# Designing a nanobody against the lichenan-specific phosphotransferase enzyme IIB component

The target is the lichenan-specific phosphotransferase enzyme IIB component from Bacillota.

Target sequence: MGKRRIMLACVAGMSTSLLVSKMQKAAQEKNMDIEIFAVPAPEAMEEIKKELVDAVLLGPQVRFMEPDFKQQLEPQGIVVGVIPMLDYGMMNGSKVLEFAVNLLEK

Starting nanobody, numbered sequentially: EVQLQESGGGLVQAGGSLRLSCAASGSLANVLLAGWYRQAPGKQREVVAVIDSEGRTEYVDSVKGRFTISRDNAKNTVYLQMNSLKPEDTAVYYCNVFYLGGRAYEEWGKGTLVTVSS

This is the structural model for those sequences.
Amino acid sequence: MGKRRIMLACVAGMSTSLLVSKMQKAAQEKNMDIEIFAVPAPEAMEEIKKELVDAVLLGPQVRFMEPDFKQQLEPQGIVVGVIPMLDYGMMNGSKVLEFAVNLLEK
Amino acid sequence: EVQLQESGGGLVQAGGSLRLSCAASGSLANVLLAGWYRQAPGKQREVVAVIDSEGRTEYVDSVKGRFTISRDNAKNTVYLQMNSLKPEDTAVYYCNVFYLGGRAYEEWGKGTLVTVSS
């Protein structure tokens, strides 16, 4: 029952950086013991080999990677989901965090 | 790198229509996600509409049924058709894309002003 680790696998840029910051703020406000960070989607698998995560959230811009990520990661107990396009566009950290928590509860 | 230029803004009476265009300097075939955002005076920039590489679209509730985002890869252009315009739609409208080339990255346009008079 250690600290939960949520990786966003997205295209690098200001939008992804801002979303992560807002998710971190939402988690802090809810007193959640969760580590949230982003990596460029092509680097995600190598980063997971270095240190496991509990969830991978794919950006909507890289939705096409979802089948491969699920095939490789779900057998390891890592949940995979795609961030809803509008929640990503709104930079709604609280809703994206809720999305991730809901994935982890399944 | 792709550069984006918006056009089609202007002054229009409430109830009117405008079509915004976002011309890309490079191929839209590599665009994974495109969107229109707007920023009203004194407000934060907000998303209006998004379209992905498969043509899926989503809109904020305030514009659903009135605005349509589309893309035309042959013309390297993303559009926002805005109908039934309201004074509340007055803002600078920005185009945003995420694309995959040699390096994947996010790009923003410079904005086009839309003013809706009552």
């Amino acid at each position: 029952m250690g600290k939960r680790r949520i990786m966003l696998a997205c295209v690098a840029g200001m939008s992804t950086s801002l979303l992560v910051s807002k998710m971190q703020k939402a988690a802090q406000e809810k007193n959640m013991d969760i580590e949230i960070f982003a990596v460029p989607a092509p680097e995600a698998m190598e980063e997971i080999k270095k240190e496991l995560v509990d969830a991978v959230l794919l950006g909507p811009q890289v939705r096409f990677m979802e089948p491969d990520f699920k095939q490789q990661l779900e057998p390891q107990g890592i949940v995979v989901g795609v961030i809803p396009m509008l929640d990503y566009g709104m930079m709604n950290g609280s809703k994206v965090l809720e999305f991730a928590v809901n994935l982890l509860e399944k | 790198e792709v550069q984006l230029q918006e056009s089609g803004g202007g002054l229009v009476q409430a109830g009117g229509s405008l079509r915004l265009s976002c011309a890309a300097s490079g191929s839209l075939a590599n665009v994974l996600l495109a969107g229109w955002y707007r920023q009203a005076p004194g407000k934060q920039r907000e998303v209006v509409a998004v379209i992905d590489s498969e043509g899926r679209t989503e809109y904020v509730d305030s514009v659903k049924g009135r605005f349509t985002i589309s893309r035309d890869n042959a013309k390297n252009t993303v559009y926002l058709q805005m109908n039934s315009l309201k004074p509340e739609d007055t803002a600078v409208y920005y185009c945003n894309v995420f694309y995959l080339g040699g390096r994947a990255y996010e790009e923003w346009g410079k904005g086009t002003l839309v003013t809706v008079s009552s």

All structures and binding outcomes here are computed predictions, not measurements.

## Round 1: Leu32Ile, Ala104Val, Tyr105Leu

With Leu32Ile in CDR1 and Ala104Val and Tyr105Leu in CDR3, computed binding falls sharply. In the starting design, our baseline, Leu32 packs against target Gln61, Ala104 rests on target Val11, and Tyr105 grazes target Val11 and Ala12. The variant has no reliable pose, so its contacts cannot explain the loss.

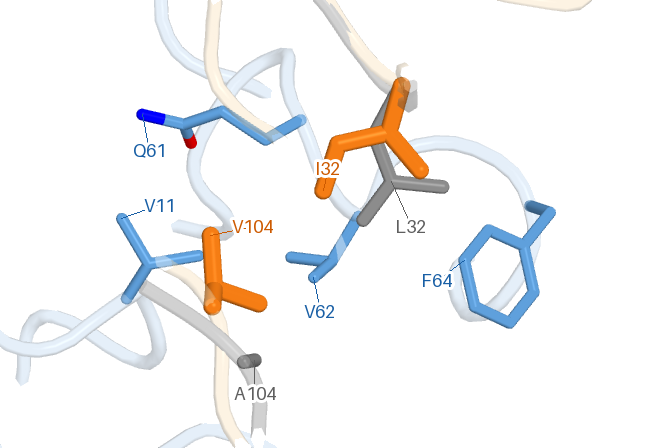
Leu32Ile and Ala104Val near target Val11 and Gln61, with old side chains gray, new ones orange and target residues blue. The close-ups each come from a single predicted structure, whose polar contacts are dashed; only those that persist from model to model count as bonds in the text.

## Round 2: Leu33His, Glu58Tyr

Leu33His in CDR1 and Glu58Tyr in CDR2 send computed binding far down. Leu33 lies against target Pro60, Gln61 and Met85, while Glu58 packs on target Met85 and Leu86 and hydrogen-bonds to the Leu86 backbone. No dependable complex emerges. Polar histidine may suit that largely nonpolar patch poorly, or tyrosine may disrupt the hydrogen bond.

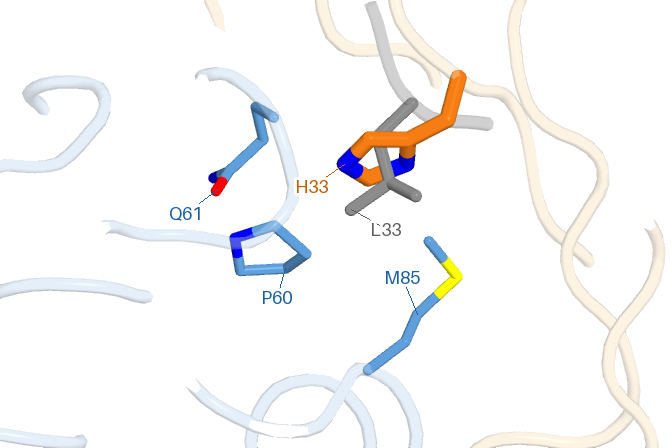
Leu33His beside target Pro60, Gln61 and Met85.

## Round 3: Leu32Val, Thr57Asn, Ala104Asp

Combining Leu32Val, Thr57Asn in CDR2 and Ala104Asp leaves computed binding about level. Val32 still reaches target Gln61, and Asn57 brushes target Met85 as threonine did. Asp104 only skims target Val11 and Pro42. Binder Leu100 gains packing on target Phe64 while Asp52 loses target Met85, so the changes may cancel. The baseline stays.

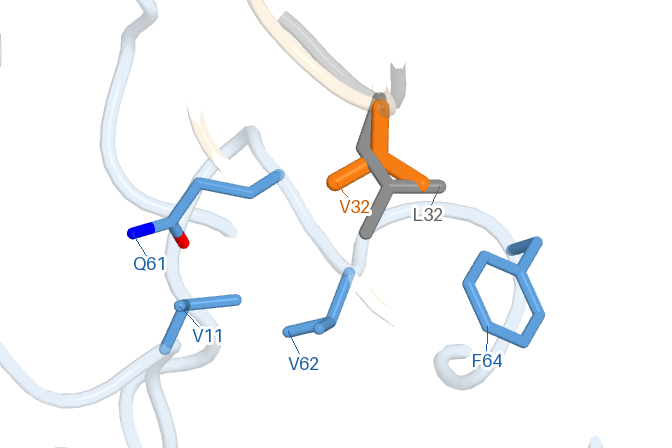
Leu32Val with target Val11, Gln61, Val62 and Phe64.

## Round 4: Arg56Tyr, Tyr105Ala, Glu106Tyr

Arg56Tyr in CDR2, with Tyr105Ala and Glu106Tyr in CDR3, brings a large drop in computed binding. Replacing Arg56 removes a like charge near target Arg63. However, Glu106 hydrogen-bonds to target Ser15 and the backbone of Met14 and Ser15, at the start of a helix, where a carboxylate is well suited. Losing this could matter, though the variant's pose is too uncertain to tell.

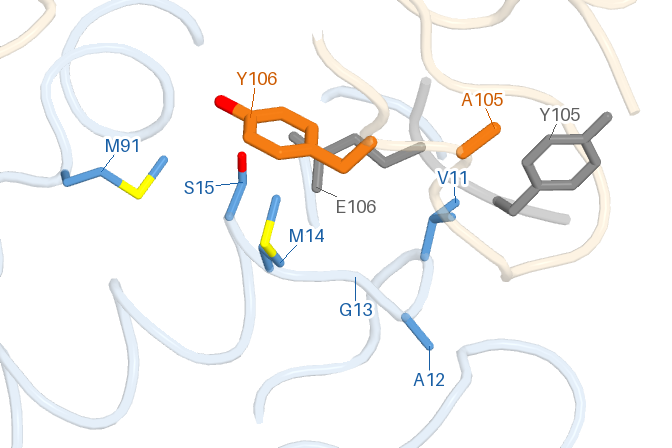
Glu106Tyr and Tyr105Ala, overlaid on the earlier pose, near target Ala12, Met14 and Ser15.

## Round 5: Leu32Ile, Tyr105Phe

Computed binding goes down with Leu32Ile and Tyr105Phe. Locally little changes: Ile32 packs on target Gln61, and Phe105 grazes target Val11 and Ala12. Elsewhere, binder Leu33 leaves target Pro60, Asp52 leaves target Met85, and Glu58 loses its hydrogen bond to target Leu86. Even conservative mutations can apparently loosen neighbouring contacts.

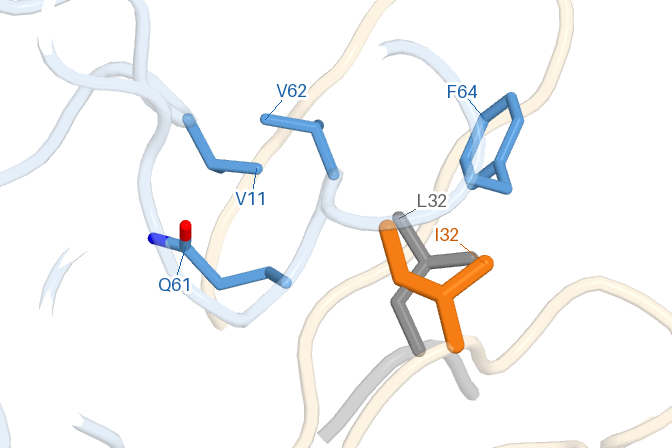
Leu32Ile near target Gln61, Val62 and Phe64.

## Round 6: Val50Tyr, Glu106Asn

Pairing Val50Tyr in CDR2 with Glu106Asn lowers computed binding steeply, and the complex cannot be placed with confidence. Val50 sits against target Met85, where a large ring may not fit. Asparagine is shorter than glutamate and neutral, so it may fail to hold target Met14 and Ser15.

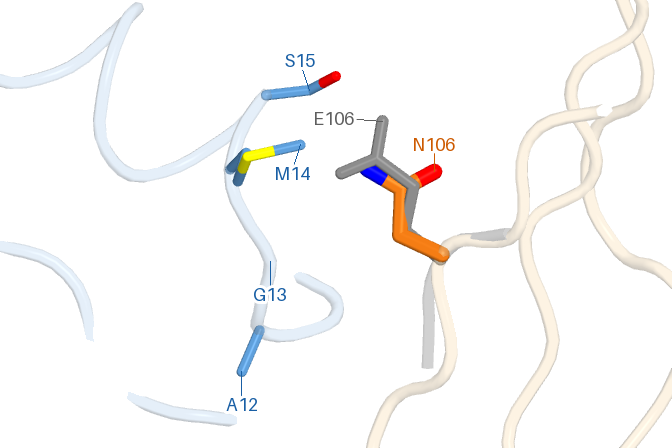
Glu106Asn, overlaid on the earlier pose, beside target Gly13, Met14 and Ser15.

## Round 7: Phe98His, Tyr99Val, Glu106Met

The CDR3 mutations Phe98His, Tyr99Val and Glu106Met leave computed binding essentially unchanged. The pose shifts. Phe98 packs on target Val11, Gln61 and Tyr88; His98 keeps Tyr88 and hydrogen-bonds to target Ser15 and the Gly89 backbone. Met106 trades glutamate's hydrogen bonds for packing on target Leu18, and position 99 makes no steady contact. Histidine's bonds, and a new one from framework Tyr37 to target Gly89, may compensate. Nothing is carried forward.

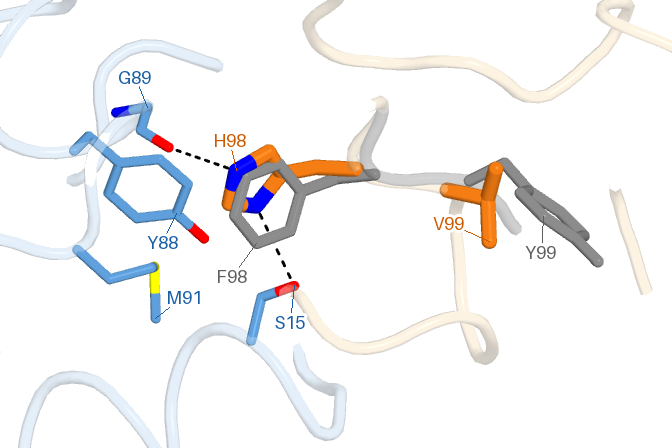
Phe98His and Tyr99Val with target Ser15, Tyr88, Gly89 and Met91, the old binder overlaid on the new pose.

## Round 8: Leu32Ile, Ser53Asp, Leu100Gln

With Leu32Ile, Ser53Asp in CDR2 and Leu100Gln in CDR3, computed binding goes up. In a shifted pose, Ile32 extends from target Gln61 to Pro60 and Met85, while binder Leu33 moves from Pro60 and Gln61 onto target Gly89. Binder Tyr37 hydrogen-bonds to the Gly89 backbone and packs on target Met91. Asp53 and Gln100 make only glancing contacts.

Leu32Ile also appears in rounds 1 and 5, so any benefit seems to depend on its partners. All three mutations enter the baseline.

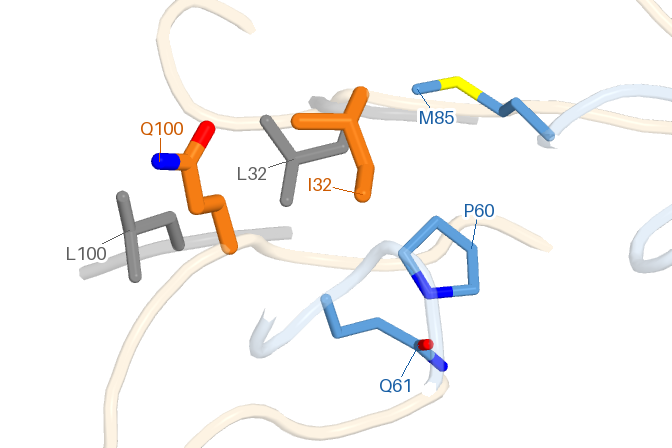
Leu32Ile and Leu100Gln with target Pro60, Gln61 and Met85, the old binder overlaid on the new pose.

## Round 9: Asn30Gly, Tyr99Arg, Gly102Ala

Asn30Gly in CDR1, with Tyr99Arg and Gly102Ala in CDR3, raises computed binding. Position 30 has no steady contact, and Arg99 grazes target Gln61 as tyrosine did. Gly102 brushes target Phe64, whereas Ala102 also brushes Pro42, Val62 and Met65. Binder Leu33 loses its packing on target Gly89. These light contacts do not clearly explain the gain. The variant becomes the baseline.

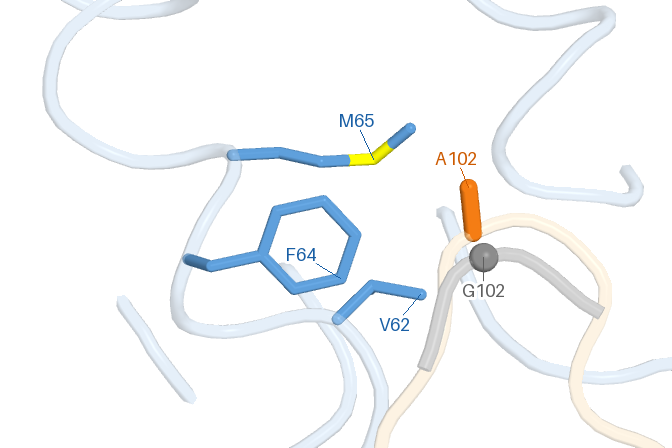
Gly102Ala near target Val62, Phe64 and Met65.

## Round 10: Asp53Pro, Gly101Tyr

Computed binding plunges with Asp53Pro and the CDR3 mutation Gly101Tyr, and no trustworthy pose remains. Asp53 only brushes target Met85, but Gly101 makes a backbone-to-backbone hydrogen bond with target Gln61. That bond may need a conformation that glycine adopts most easily. Proline could also distort CDR2.

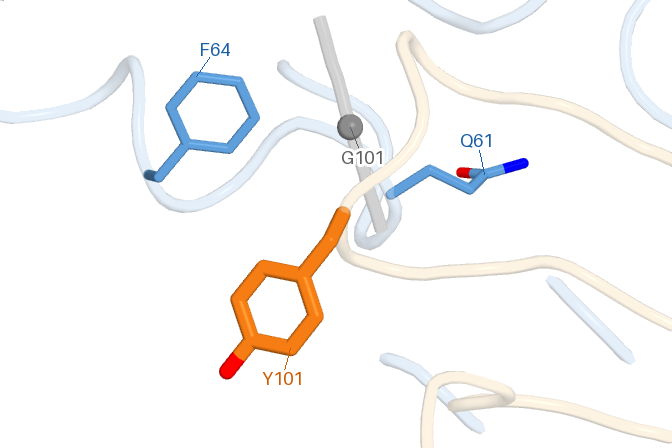
Gly101Tyr, overlaid on the earlier pose, beside target Gln61 and Phe64.

## Round 11: Asp52Val, Phe98Thr, Glu106Met

Asp52Val in CDR2, Phe98Thr and Glu106Met cut computed binding heavily. As the pose shifts, Val52 keeps target Met85 but loses Leu86. Phe98 spans target Ser15, Gln61 and Tyr88, while the smaller threonine reaches only Tyr88. Met106 packs on target Met91, giving up the hydrogen bonds to Met14 and Ser15. Unlike in round 7, position 98 supplies no replacement bonds, which may explain the difference.

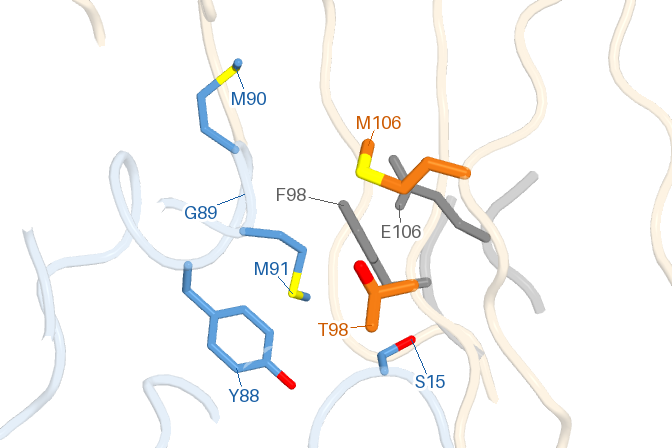
Glu106Met and Phe98Thr with target Ser15, Tyr88 and Met91, the old binder overlaid on the new pose.

## Round 12: Glu58Tyr, Gly101Asp, Glu106Met

Under Glu58Tyr, Gly101Asp and Glu106Met, computed binding goes down a long way. Tyr58 removes a like charge near target Asp87, keeps target Met90 and adds Leu86. But the pose moves, and neither Asp101 nor Met106 holds a steady contact. Losing the hydrogen bonds to target Gln61, Met14 and Ser15 probably outweighs the new packing.

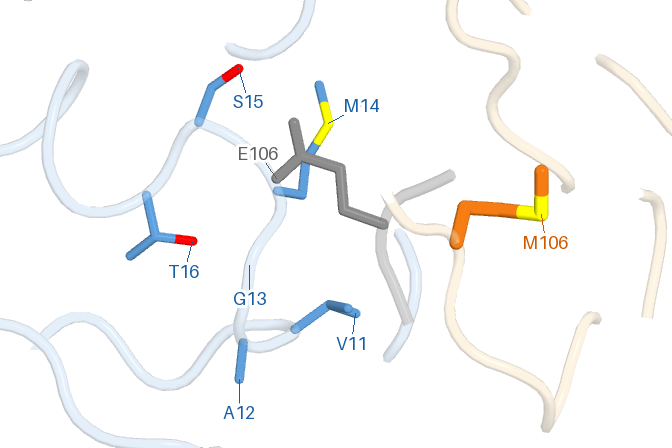
Glu106Met near target Gly13, Met14, Ser15 and Thr16.

## Round 13: Val50Phe, Arg99Pro

A steep decline in computed binding follows Val50Phe and Arg99Pro. Val50 fits against target Gly89 and Met90, whereas Phe50 merely skims target Leu86. Pro99 still grazes target Gln61 but may constrain the loop. A new salt bridge from binder Asp53 to target Arg63 is not enough to compensate. Together with round 6, this suggests that position 50 lacks room for a ring.

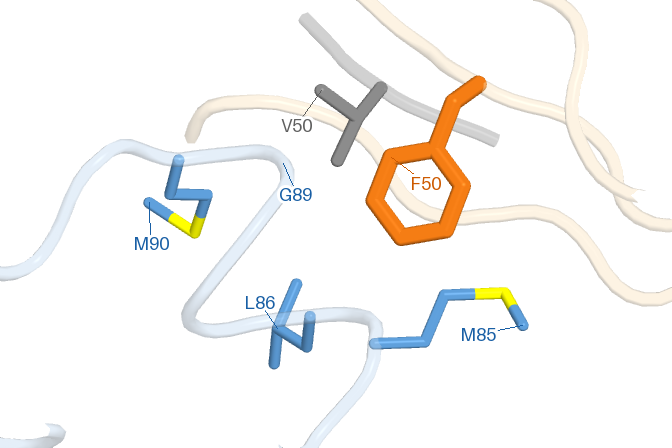
Val50Phe among target Met85, Leu86, Gly89 and Met90.

## Round 14: Glu58Tyr, Tyr59Leu, Arg103Val

Glu58Tyr and Tyr59Leu in CDR2, plus Arg103Val in CDR3, reduce computed binding. Tyr58 swaps target Met90 for Leu86, Leu59 loses a faint touch on Met90, and Val103 just reaches target Val11. Binder Val50 also loses target Gly89, and Asp52 loses target Met85 and Leu86. Weaker CDR2 packing may cost more than relieving the repulsion from target Asp87 returns.

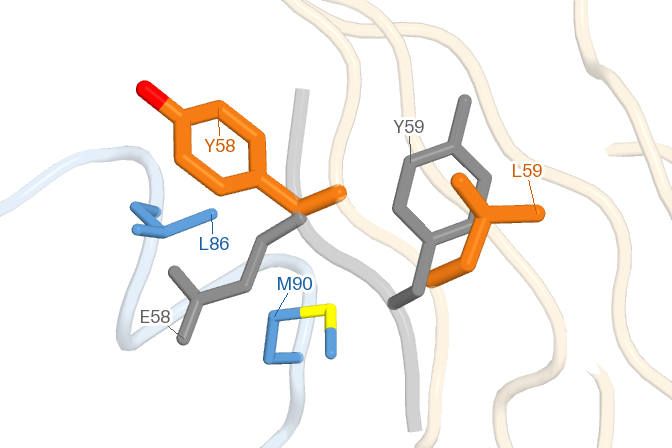
Glu58Tyr and Tyr59Leu beside target Leu86 and Met90.

## Round 15: Arg99Gly, Gly101Ser

With Arg99Gly and Gly101Ser, computed binding drops. Position 99 still brushes target Gln61, but Ser101 loses the backbone hydrogen bond to it. Binder Ala104 and Trp108 gain packing on target Gln61 and Met91, respectively. Tyrosine, aspartate and serine at 101 all accompany losses, which suggests a need for glycine, although none is tested alone.

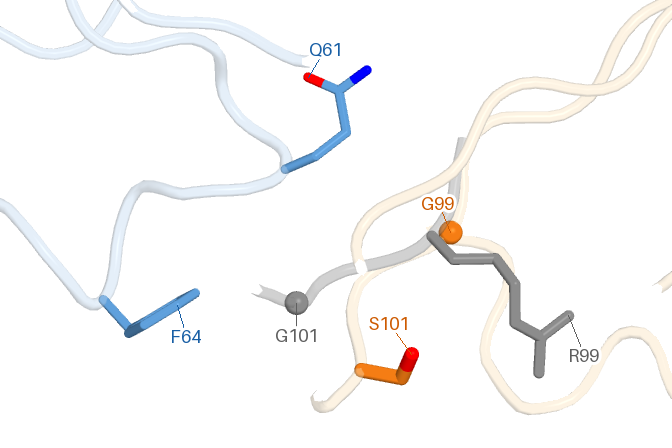
Gly101Ser and Arg99Gly near target Gln61 and Phe64.

## Round 16: Ile32Val, Asp52Asn, Ala102Val

Ile32Val, Asp52Asn and Ala102Val take computed binding down. The shorter Val32 keeps target Met85 but loses Pro60. Asn52 only grazes target Leu86, where aspartate packs on both Met85 and Leu86, and Val102 brushes only target Phe64. Binder Gln100 and Ala104 settle onto target Gln61, but that apparently does not offset the thinner packing.

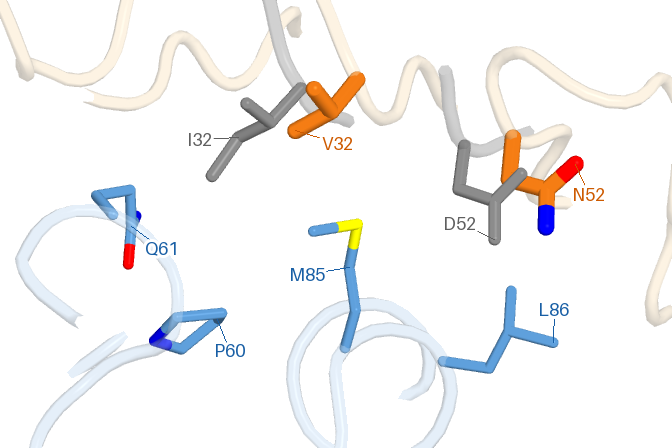
Ile32Val and Asp52Asn with target Pro60, Gln61, Met85 and Leu86.

## Round 17: Tyr59Val, Phe98His

With Tyr59Val and Phe98His, computed binding climbs sharply. Val59 grazes target Met90 as tyrosine did. His98 gives up packing on target Ser15, keeps Gln61 and Tyr88, and adds a hydrogen bond to Gln61. Binder Gln100 and Ala104 also close onto Gln61, and framework Trp108 meets target Met14, while Asp52 loses target Met85.

A ring that both packs and hydrogen-bonds is a plausible cause, with Glu106 retained this time, but the two mutations are not separated. Both are kept.

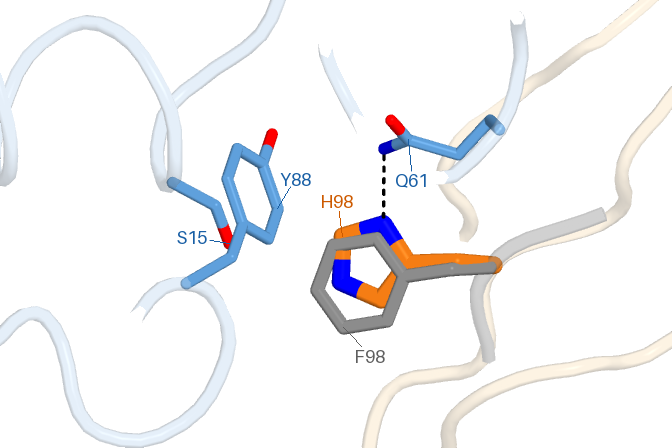
Phe98His with target Ser15, Gln61 and Tyr88.

## The resulting design

The round 17 variant is the best overall, with a confidently modelled interface and computed binding far above the start. It carries Asn30Gly, Leu32Ile, Ser53Asp, Tyr59Val, Phe98His, Tyr99Arg, Leu100Gln and Gly102Ala.

Final sequence: EVQLQESGGGLVQAGGSLRLSCAASGSLAGVILAGWYRQAPGKQREVVAVIDDEGRTEVVDSVKGRFTISRDNAKNTVYLQMNSLKPEDTAVYYCNVHRQGARAYEEWGKGTLVTVSS

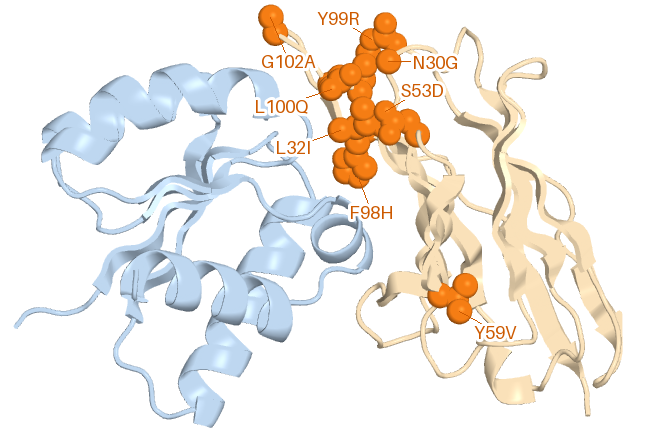
The whole final complex, with the target pale blue, the binder pale orange and side chains that differ from the start as orange spheres.

## What this target wants from a binder

At target Gln61, the predictions favor close packing combined with hydrogen bonds. On the binder, that means a polar ring at 98 that also meets target Tyr88, glycine at 101 for the backbone bond, and Gln100 and Ala104 alongside.

At target Met14 and Ser15, they favor hydrogen-bonding side chains, here binder Glu106 and Asn96, with framework Arg45 and Trp108 packed on the methionine.

Across target Pro60 and the stretch from Met85 to Met91, they favor aliphatic side chains: binder Ile32, Leu33, Val47 and Val50. Binder Tyr37 bonds to the target's Gly89 backbone, while Asp52 and Glu58 pack on target Leu86 and Met90, respectively.

The predictions disfavor rings at binder position 50, tyrosine at 58, and replacing Asp52, Gly101 or Tyr105. Replacing Glu106 at best breaks even, in a variant with other new hydrogen bonds. Both variants that add a proline to a loop also fare poorly. Because every round combines mutations, these preferences remain inferences.